Client: What surface does this nanobody cover on its target, a bacteriocin immunity protein from Lactobacillaceae?

The target sequence is: MSTQSQITQTQVLDAISRAALMLERQDAAQSGLQLLLNEFRRSLLQTSGQAATTVLYHGKIKSYLLQHPSNYPDSVAALSSLLDHFVAAQ

The starting nanobody is: QVQLQESGGGLVQPGGSLRLSCAASGFTFSDYHMSWVRQAPGEGREWVSDINGGSGEKYYADSVKGRFTIARDNVKNTLYLLMDSLKSDDTAVYYCARYNPNSLNFLEDIYWGQGTQVTVSS

Structure prediction before any mutation:
Amino acid sequence: MSTQSQITQTQVLDAISRAALMLERQDAAQSGLQLLLNEFRRSLLQTSGQAATTVLYHGKIKSYLLQHPSNYPDSVAALSSLLDHFVAAQ
Amino acid sequence: QVQLQESGGGLVQPGGSLRLSCAASGFTFSDYHMSWVRQAPGEGREWVSDINGGSGEKYYADSVKGRFTIARDNVKNTLYLLMDSLKSDDTAVYYCARYNPNSLNFLEDIYWGQGTQVTVSS
Repeated sequence: MSTQSQITQTQVLDAISRAALMLERQDAAQSGLQLLLNEFRRSLLQTSGQAATTVLYHGKIKSYLLQHPSNYPDSVAALSSLLDHFVAAQ
Repeated sequence: QVQLQESGGGLVQPGGSLRLSCAASGFTFSDYHMSWVRQAPGEGREWVSDINGGSGEKYYADSVKGRFTIARDNVKNTLYLLMDSLKSDDTAVYYCARYNPNSLNFLEDIYWGQGTQVTVSS
């Protein structure tokens, strides 16, 4: 196992929250991401399969961002990077 | 009832310093993540900094790293933003916000303060 700390569910939930906090509701792409992030949060809070859920939503978020370009806040890139590292360590 | 009241804003010259405070009441302060967000005239909101409720871990926007420090006092239920090396681009209304990272109704559970004006001008 690498010496890097393992990414926790708490860290993932916090990153989702920071990303969602600054999304612009009048921007259609950002509003849609808001809904996806809320779904991700709910799934993590209601599941025993947190790792599988995180892998699933990492894929959904990457696909969404590719299909819906926008001037997203930096917190979205931070979330995407955290999820990239999470998936790489599985 | 939940209350967040910001204070400490004002007029300051470039290179100056300010300390913002956000007095919280009506909820268990230590359970919530706290954030500073700013909005300049005619612009969207810009996230500035977060501090976690449990861990006290701190996060900063790139635009303020090295100049701003977020802190919280869970005994006094007060959030702080120490701002050094202020620039004209820092001119904005600064809001504190609380949010529960475990809330299923995240957007409905965010509570915003009323804001405090920071103006950086010579």

Consultant: It covers a mostly helical face, where the target's hydrophobic Leu21, Met22 and Leu45 lie among charged Asp14, Arg18, Arg41 and Arg42. Numbering is sequential along each chain. All structures and effects on binding here come from a model, with nothing measured in an assay.

Client: The binder's Tyr99, in CDR3, rests against target Ser17. What does Tyr99Phe do?

Consultant: Predicted affinity is about the same, so tyrosine stays. Phenylalanine still meets Ser17, suggesting that the hydroxyl adds little.

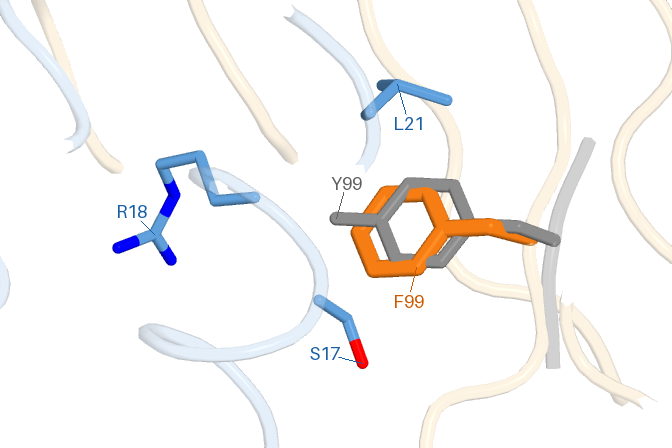
Tyr99Phe is shown with the old side chain gray, the new one orange, and target Ser17, Arg18 and Leu21 blue. Each close-up shows one of several predicted models, with close polar atoms joined by dashes; a bond that most other predictions lack is treated as absent in the text.

Client: And Ile110Val, where CDR3 touches target Leu21?

Consultant: The modelled interface improves, making this the best design so far. Valine keeps that contact. Binder Arg45 gains a hydrogen bond to the Leu21 backbone and binder Pro101 meets target Leu13, though binder Tyr59 leaves target Arg18. The smaller side chain may let its neighbours settle closer.

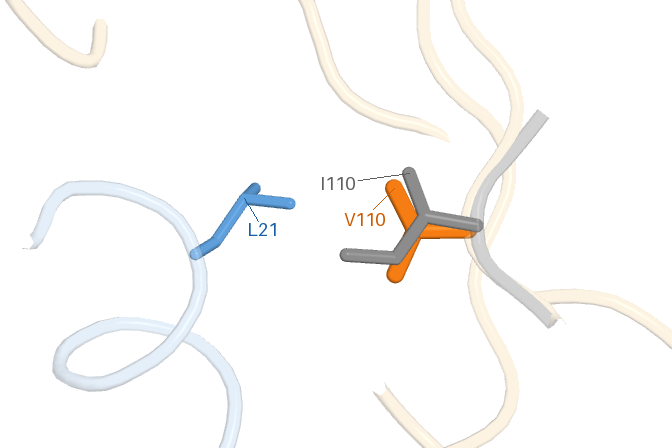
Ile110Val is shown beside target Leu21.

Client: Asn105 in CDR3 hydrogen-bonds to target Arg42. How does Asn105Phe fare?

Consultant: It is expected to reduce affinity and is dropped. The ring only grazes target Arg41 and Arg42, probably a poor exchange for a hydrogen bond.

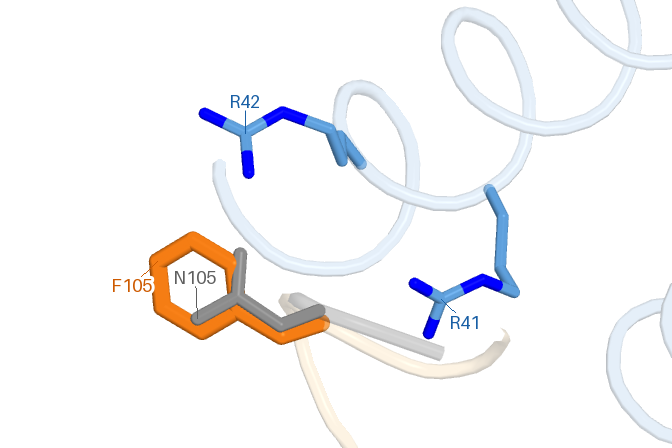
Asn105Phe is shown with target Arg41 and Arg42.

Client: Binder Leu104 lies against target Arg42, Leu45 and Gln46, with a backbone hydrogen bond to Arg42. What about Leu104Ser?

Consultant: Predicted affinity is far lower. The mutant has no reliable placement on the target, so its contacts are unknown. Serine is probably too small and polar to cover Leu45 and the hydrocarbon parts of its neighbours.

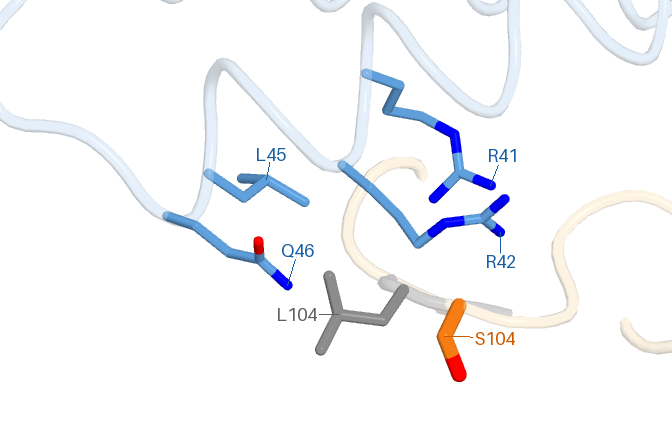
Leu104Ser is shown with target Arg41, Arg42, Leu45 and Gln46.

Client: What if that same leucine undergoes Leu104Asn?

Consultant: The modelled interface deteriorates sharply, again with no dependable placement, and leucine stays. Asparagine is close to leucine in size, so hydrophobic character seems to matter beyond bulk alone.

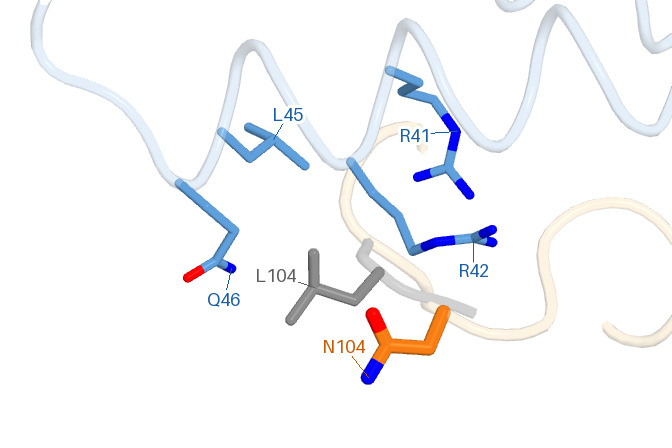
Leu104Asn is shown with target Arg41, Arg42, Leu45 and Gln46.

Client: Phe106 in CDR3 sits against target Ser17, Ala20 and Arg41. What follows from Phe106Ala?

Consultant: This substitution is expected to reduce affinity greatly. The bound arrangement becomes uncertain, plausibly because a methyl group leaves most of the ring's space empty.

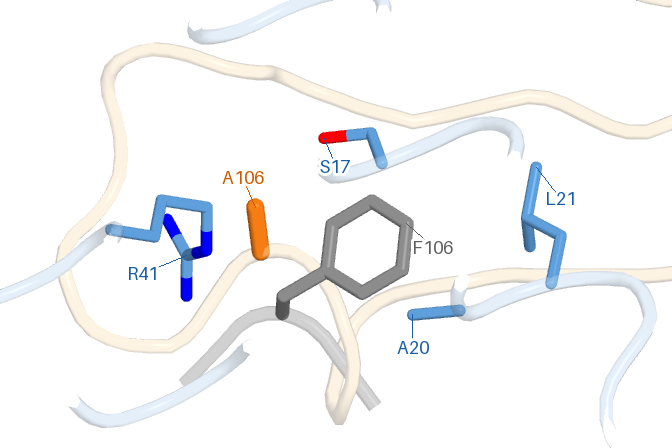
Phe106Ala is shown with target Ser17, Ala20, Leu21 and Arg41.

Client: And Phe106Gln, against those same residues?

Consultant: Predicted affinity is much lower, and no trustworthy complex emerges. Glutamine reaches further than alanine, but its flexible, polar side chain probably cannot replace a flat hydrophobic face.

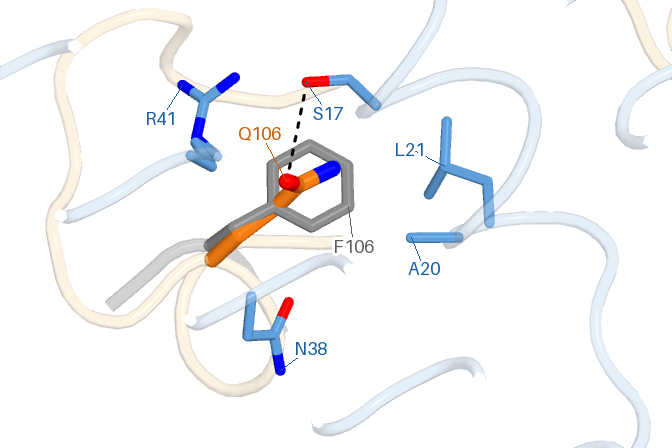
Phe106Gln is shown with target Ser17, Ala20, Leu21, Asn38 and Arg41.

Client: How about exchanging that ring for another, with Phe106Trp?

Consultant: The modelled interface deteriorates severely, so phenylalanine stays. The binder's position is again unresolved. Being aromatic appears insufficient, and the larger indole may not fit between the target's helices.

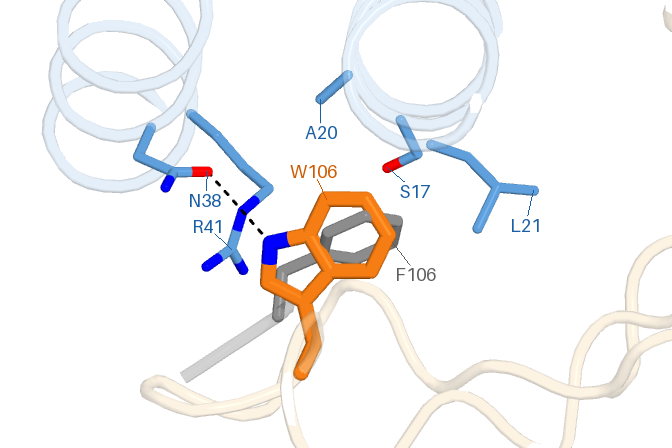
Phe106Trp is shown with target Ser17, Ala20, Leu21, Asn38 and Arg41.

Client: Glu57 in CDR2 has no lasting contact with the target. What does Glu57Ile do?

Consultant: It is expected to enhance affinity and joins Val110 in the best design so far. Isoleucine only brushes target Thr10, but binder Tyr59 now hydrogen-bonds to target Asp14 and lies against both Asp14 and Arg18. Binder Phe106 loses touch with target Ala20. The benefit may come from repositioning Tyr59, or from removing a negative charge near Asp14.

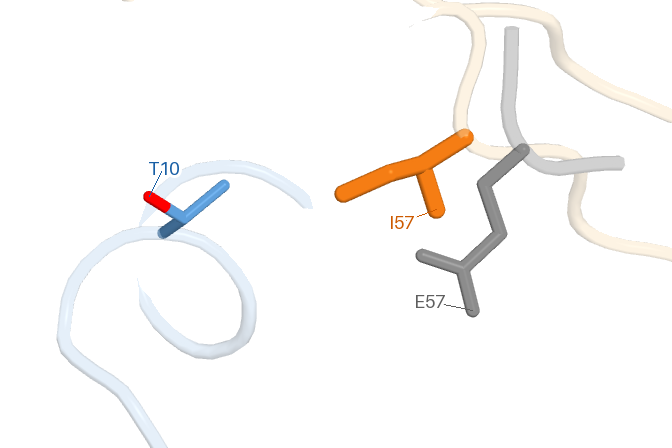
Glu57Ile is shown beside target Thr10.

Client: Ser35 in CDR1 just reaches target Leu21. What happens with Ser35Arg?

Consultant: Predicted affinity is lower, and serine is retained. The arginine and binder Tyr99 and Phe106 all gain contact with Leu21. However, binder Val37 parts from target Met22, and binder Tyr59 loses its hydrogen bond and packing with target Asp14. A long, charged side chain here may displace more useful contacts than it adds.

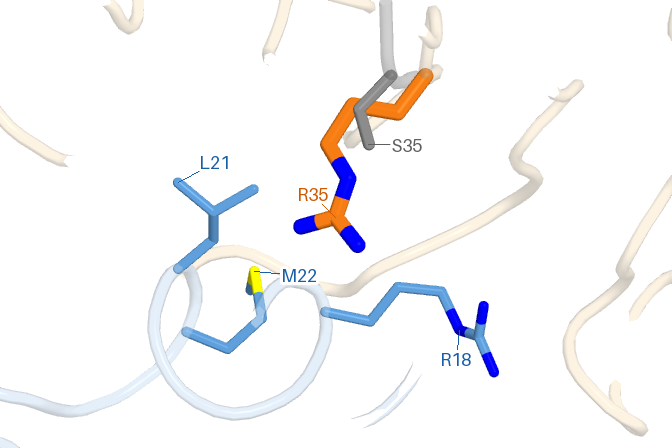
Ser35Arg is shown with target Arg18, Leu21 and Met22.

Client: Leu107 in CDR3 leans on target Gln34. What about Leu107Gly?

Consultant: The modelled interface improves, and the substitution is carried forward. Glycine only skims target Arg25, but binder Phe106 gains target Ala20 and Leu21, and binder Asn100 makes a backbone hydrogen bond to target Arg41. Hydrogen bonds from the binder's Leu104 backbone to Arg41 and from its Asn105 to target Arg42 disappear. Glycine's flexibility may let the loop seat Phe106 more snugly.

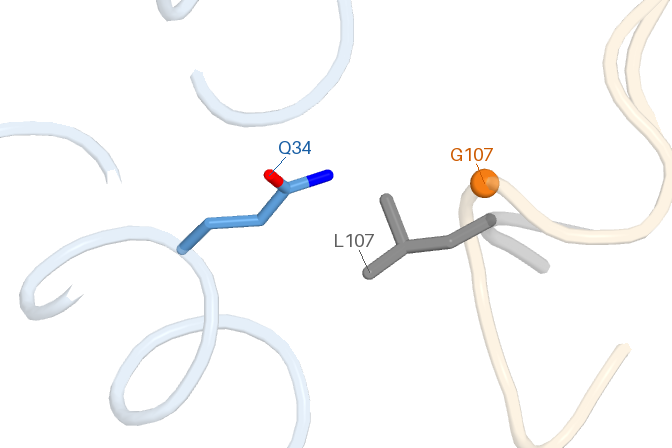
Leu107Gly is shown beside target Gln34.

Client: Ser103 in CDR3 has a backbone hydrogen bond to target Arg41. How does Ser103Ala compare?

Consultant: Predicted affinity is essentially unchanged, so serine stays. The backbone bond survives, as it needs no hydroxyl. Binder Asn105 regains its bond to target Arg42, without evident net benefit.

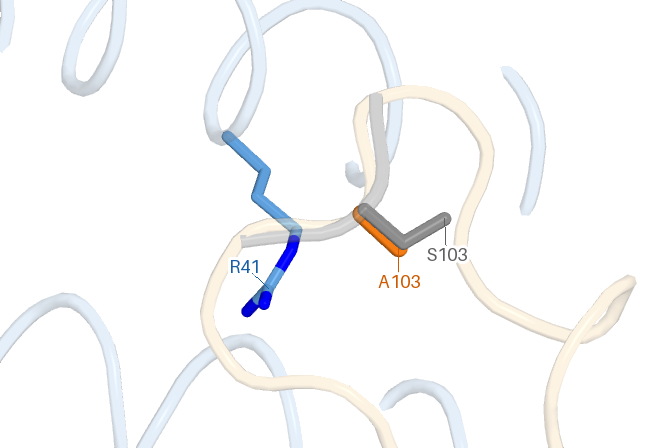
Ser103Ala is shown beside target Arg41.

Client: Binder Asn100 also bonds to target Arg41 through its backbone. What does Asn100Arg change?

Consultant: Expected affinity holds about level, and the mutant is set aside. The arginine makes only glancing contact with Arg41, and binder Arg45 loses its bond to the backbone of target Leu21. The contacts do not explain why these losses are tolerated.

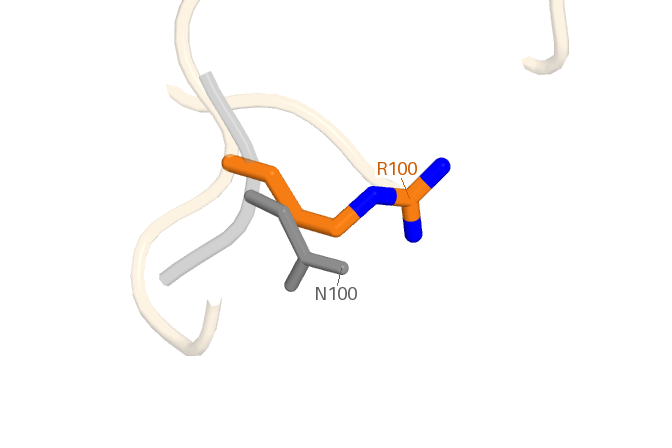
Asn100Arg is shown with no target residue close enough to draw.

Client: Back in CDR2, Ile57 brushes target Thr10. What about Ile57Arg?

Consultant: The modelled interface deteriorates, so isoleucine remains. Arginine skirts target Thr8, Thr10 and Gln11 without engaging them firmly. Since isoleucine does better than both glutamate and arginine, this position may prefer a nonpolar side chain to either charge.

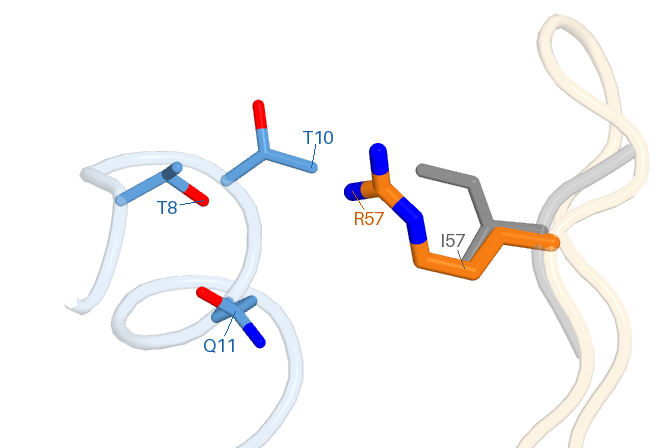
Ile57Arg is shown with target Thr8, Thr10 and Gln11.

Client: His33 in CDR1 now has only marginal contact with target Asp14. How does His33Thr fare?

Consultant: Predicted affinity is higher, and this mutant becomes the best design so far. Threonine makes no persistent target contact, and binder Asp50 loses its packing against target Arg18. A smaller residue might ease crowding, but the contacts offer no clear explanation.

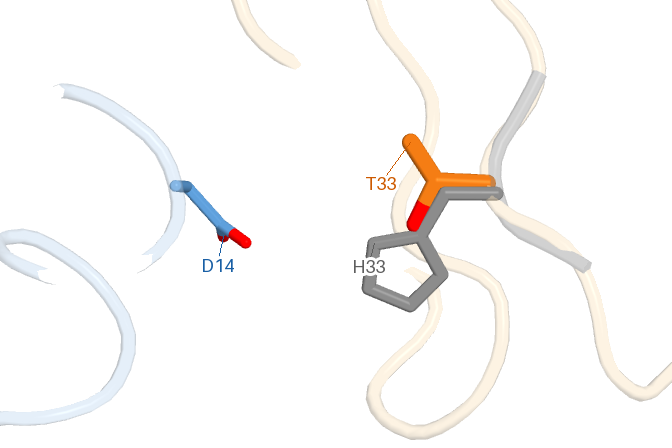
His33Thr is shown beside target Asp14.

Client: Tyr59 in CDR2 hydrogen-bonds to target Asp14 and rests against it and Arg18. What does Tyr59Leu do?

Consultant: It is expected to reduce affinity sharply, and tyrosine is kept. Leucine scarcely reaches Arg18, and binder Asn52 also loses its hydrogen bond to Asp14. Tyrosine probably suits this charged patch by offering a hydroxyl to the aspartate and a ring to the arginine, though this mutant cannot separate those roles.

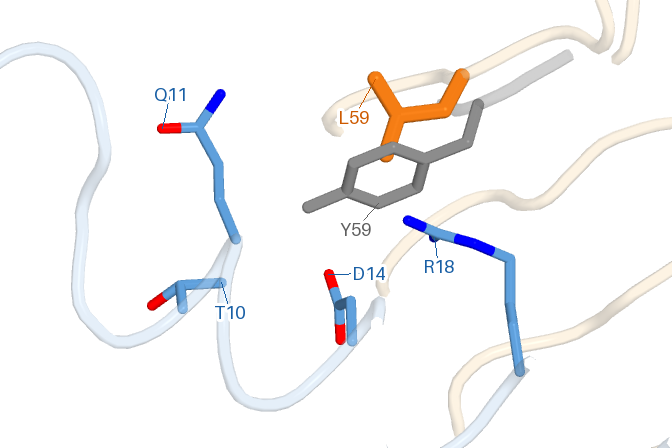
Tyr59Leu is shown with target Thr10, Gln11, Asp14 and Arg18.

Client: Binder Phe106 now contacts target Ser17, Ala20, Leu21 and Arg41. What does Phe106Gln do in this background?

Consultant: Predicted affinity is again far lower, so the ring stays. Glutamine keeps only the Arg41 contact, and binder Leu104 loses its backbone hydrogen bond to target Arg42. This suggests that phenylalanine both bridges the helices and steadies the loop.

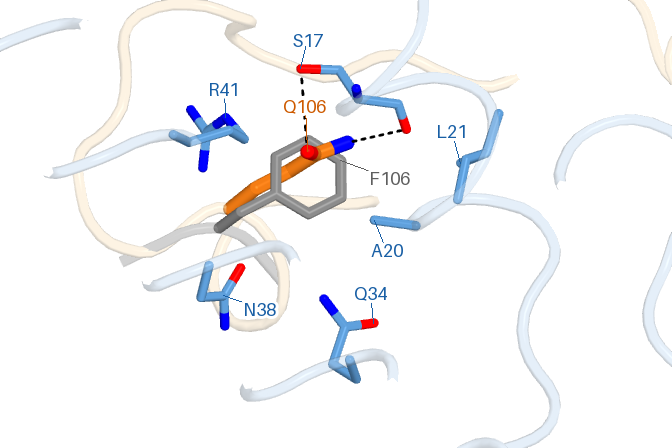
Phe106Gln is shown with target Ser17, Ala20, Leu21, Gln34, Asn38 and Arg41.

Client: Which design is best overall?

Consultant: The one carrying His33Thr, Glu57Ile, Leu107Gly and Ile110Val. Its modelled interface improves greatly over the start and is predicted with confidence.

Its sequence is: QVQLQESGGGLVQPGGSLRLSCAASGFTFSDYTMSWVRQAPGEGREWVSDINGGSGIKYYADSVKGRFTIARDNVKNTLYLLMDSLKSDDTAVYYCARYNPNSLNFGEDVYWGQGTQVTVSS

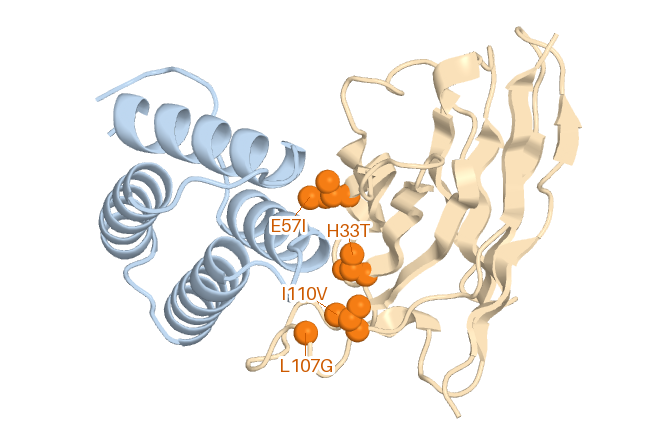
The final complex is shown with the target pale blue, the binder pale orange, and side chains that differ from the start as orange spheres.

Client: So what does this target want from a binder?

Consultant: The predictions favor hydrophobic anchors in CDR3: phenylalanine at 106, against target Ser17, Ala20, Leu21 and Arg41, and leucine at 104, against target Arg42, Leu45 and Gln46. The loop's backbone supplies hydrogen bonds to both arginines.

In CDR2 they favor tyrosine at 59, which joins binder Asn52 in bonding to target Asp14, while binder Asp50 forms a salt bridge with target Arg18. The binder's Val37, Trp47, Val110 and Trp112 cover target Leu21 and Met22, although the framework positions among these are untested.

Around the anchors, the predictions favor smaller residues at binder positions 33, 107 and 110, and isoleucine at 57. They argue against arginine at 35 or 57, phenylalanine at 105 and, most strongly, leucine at 59, polar residues at 104, or a smaller, polar or bulkier replacement for Phe106.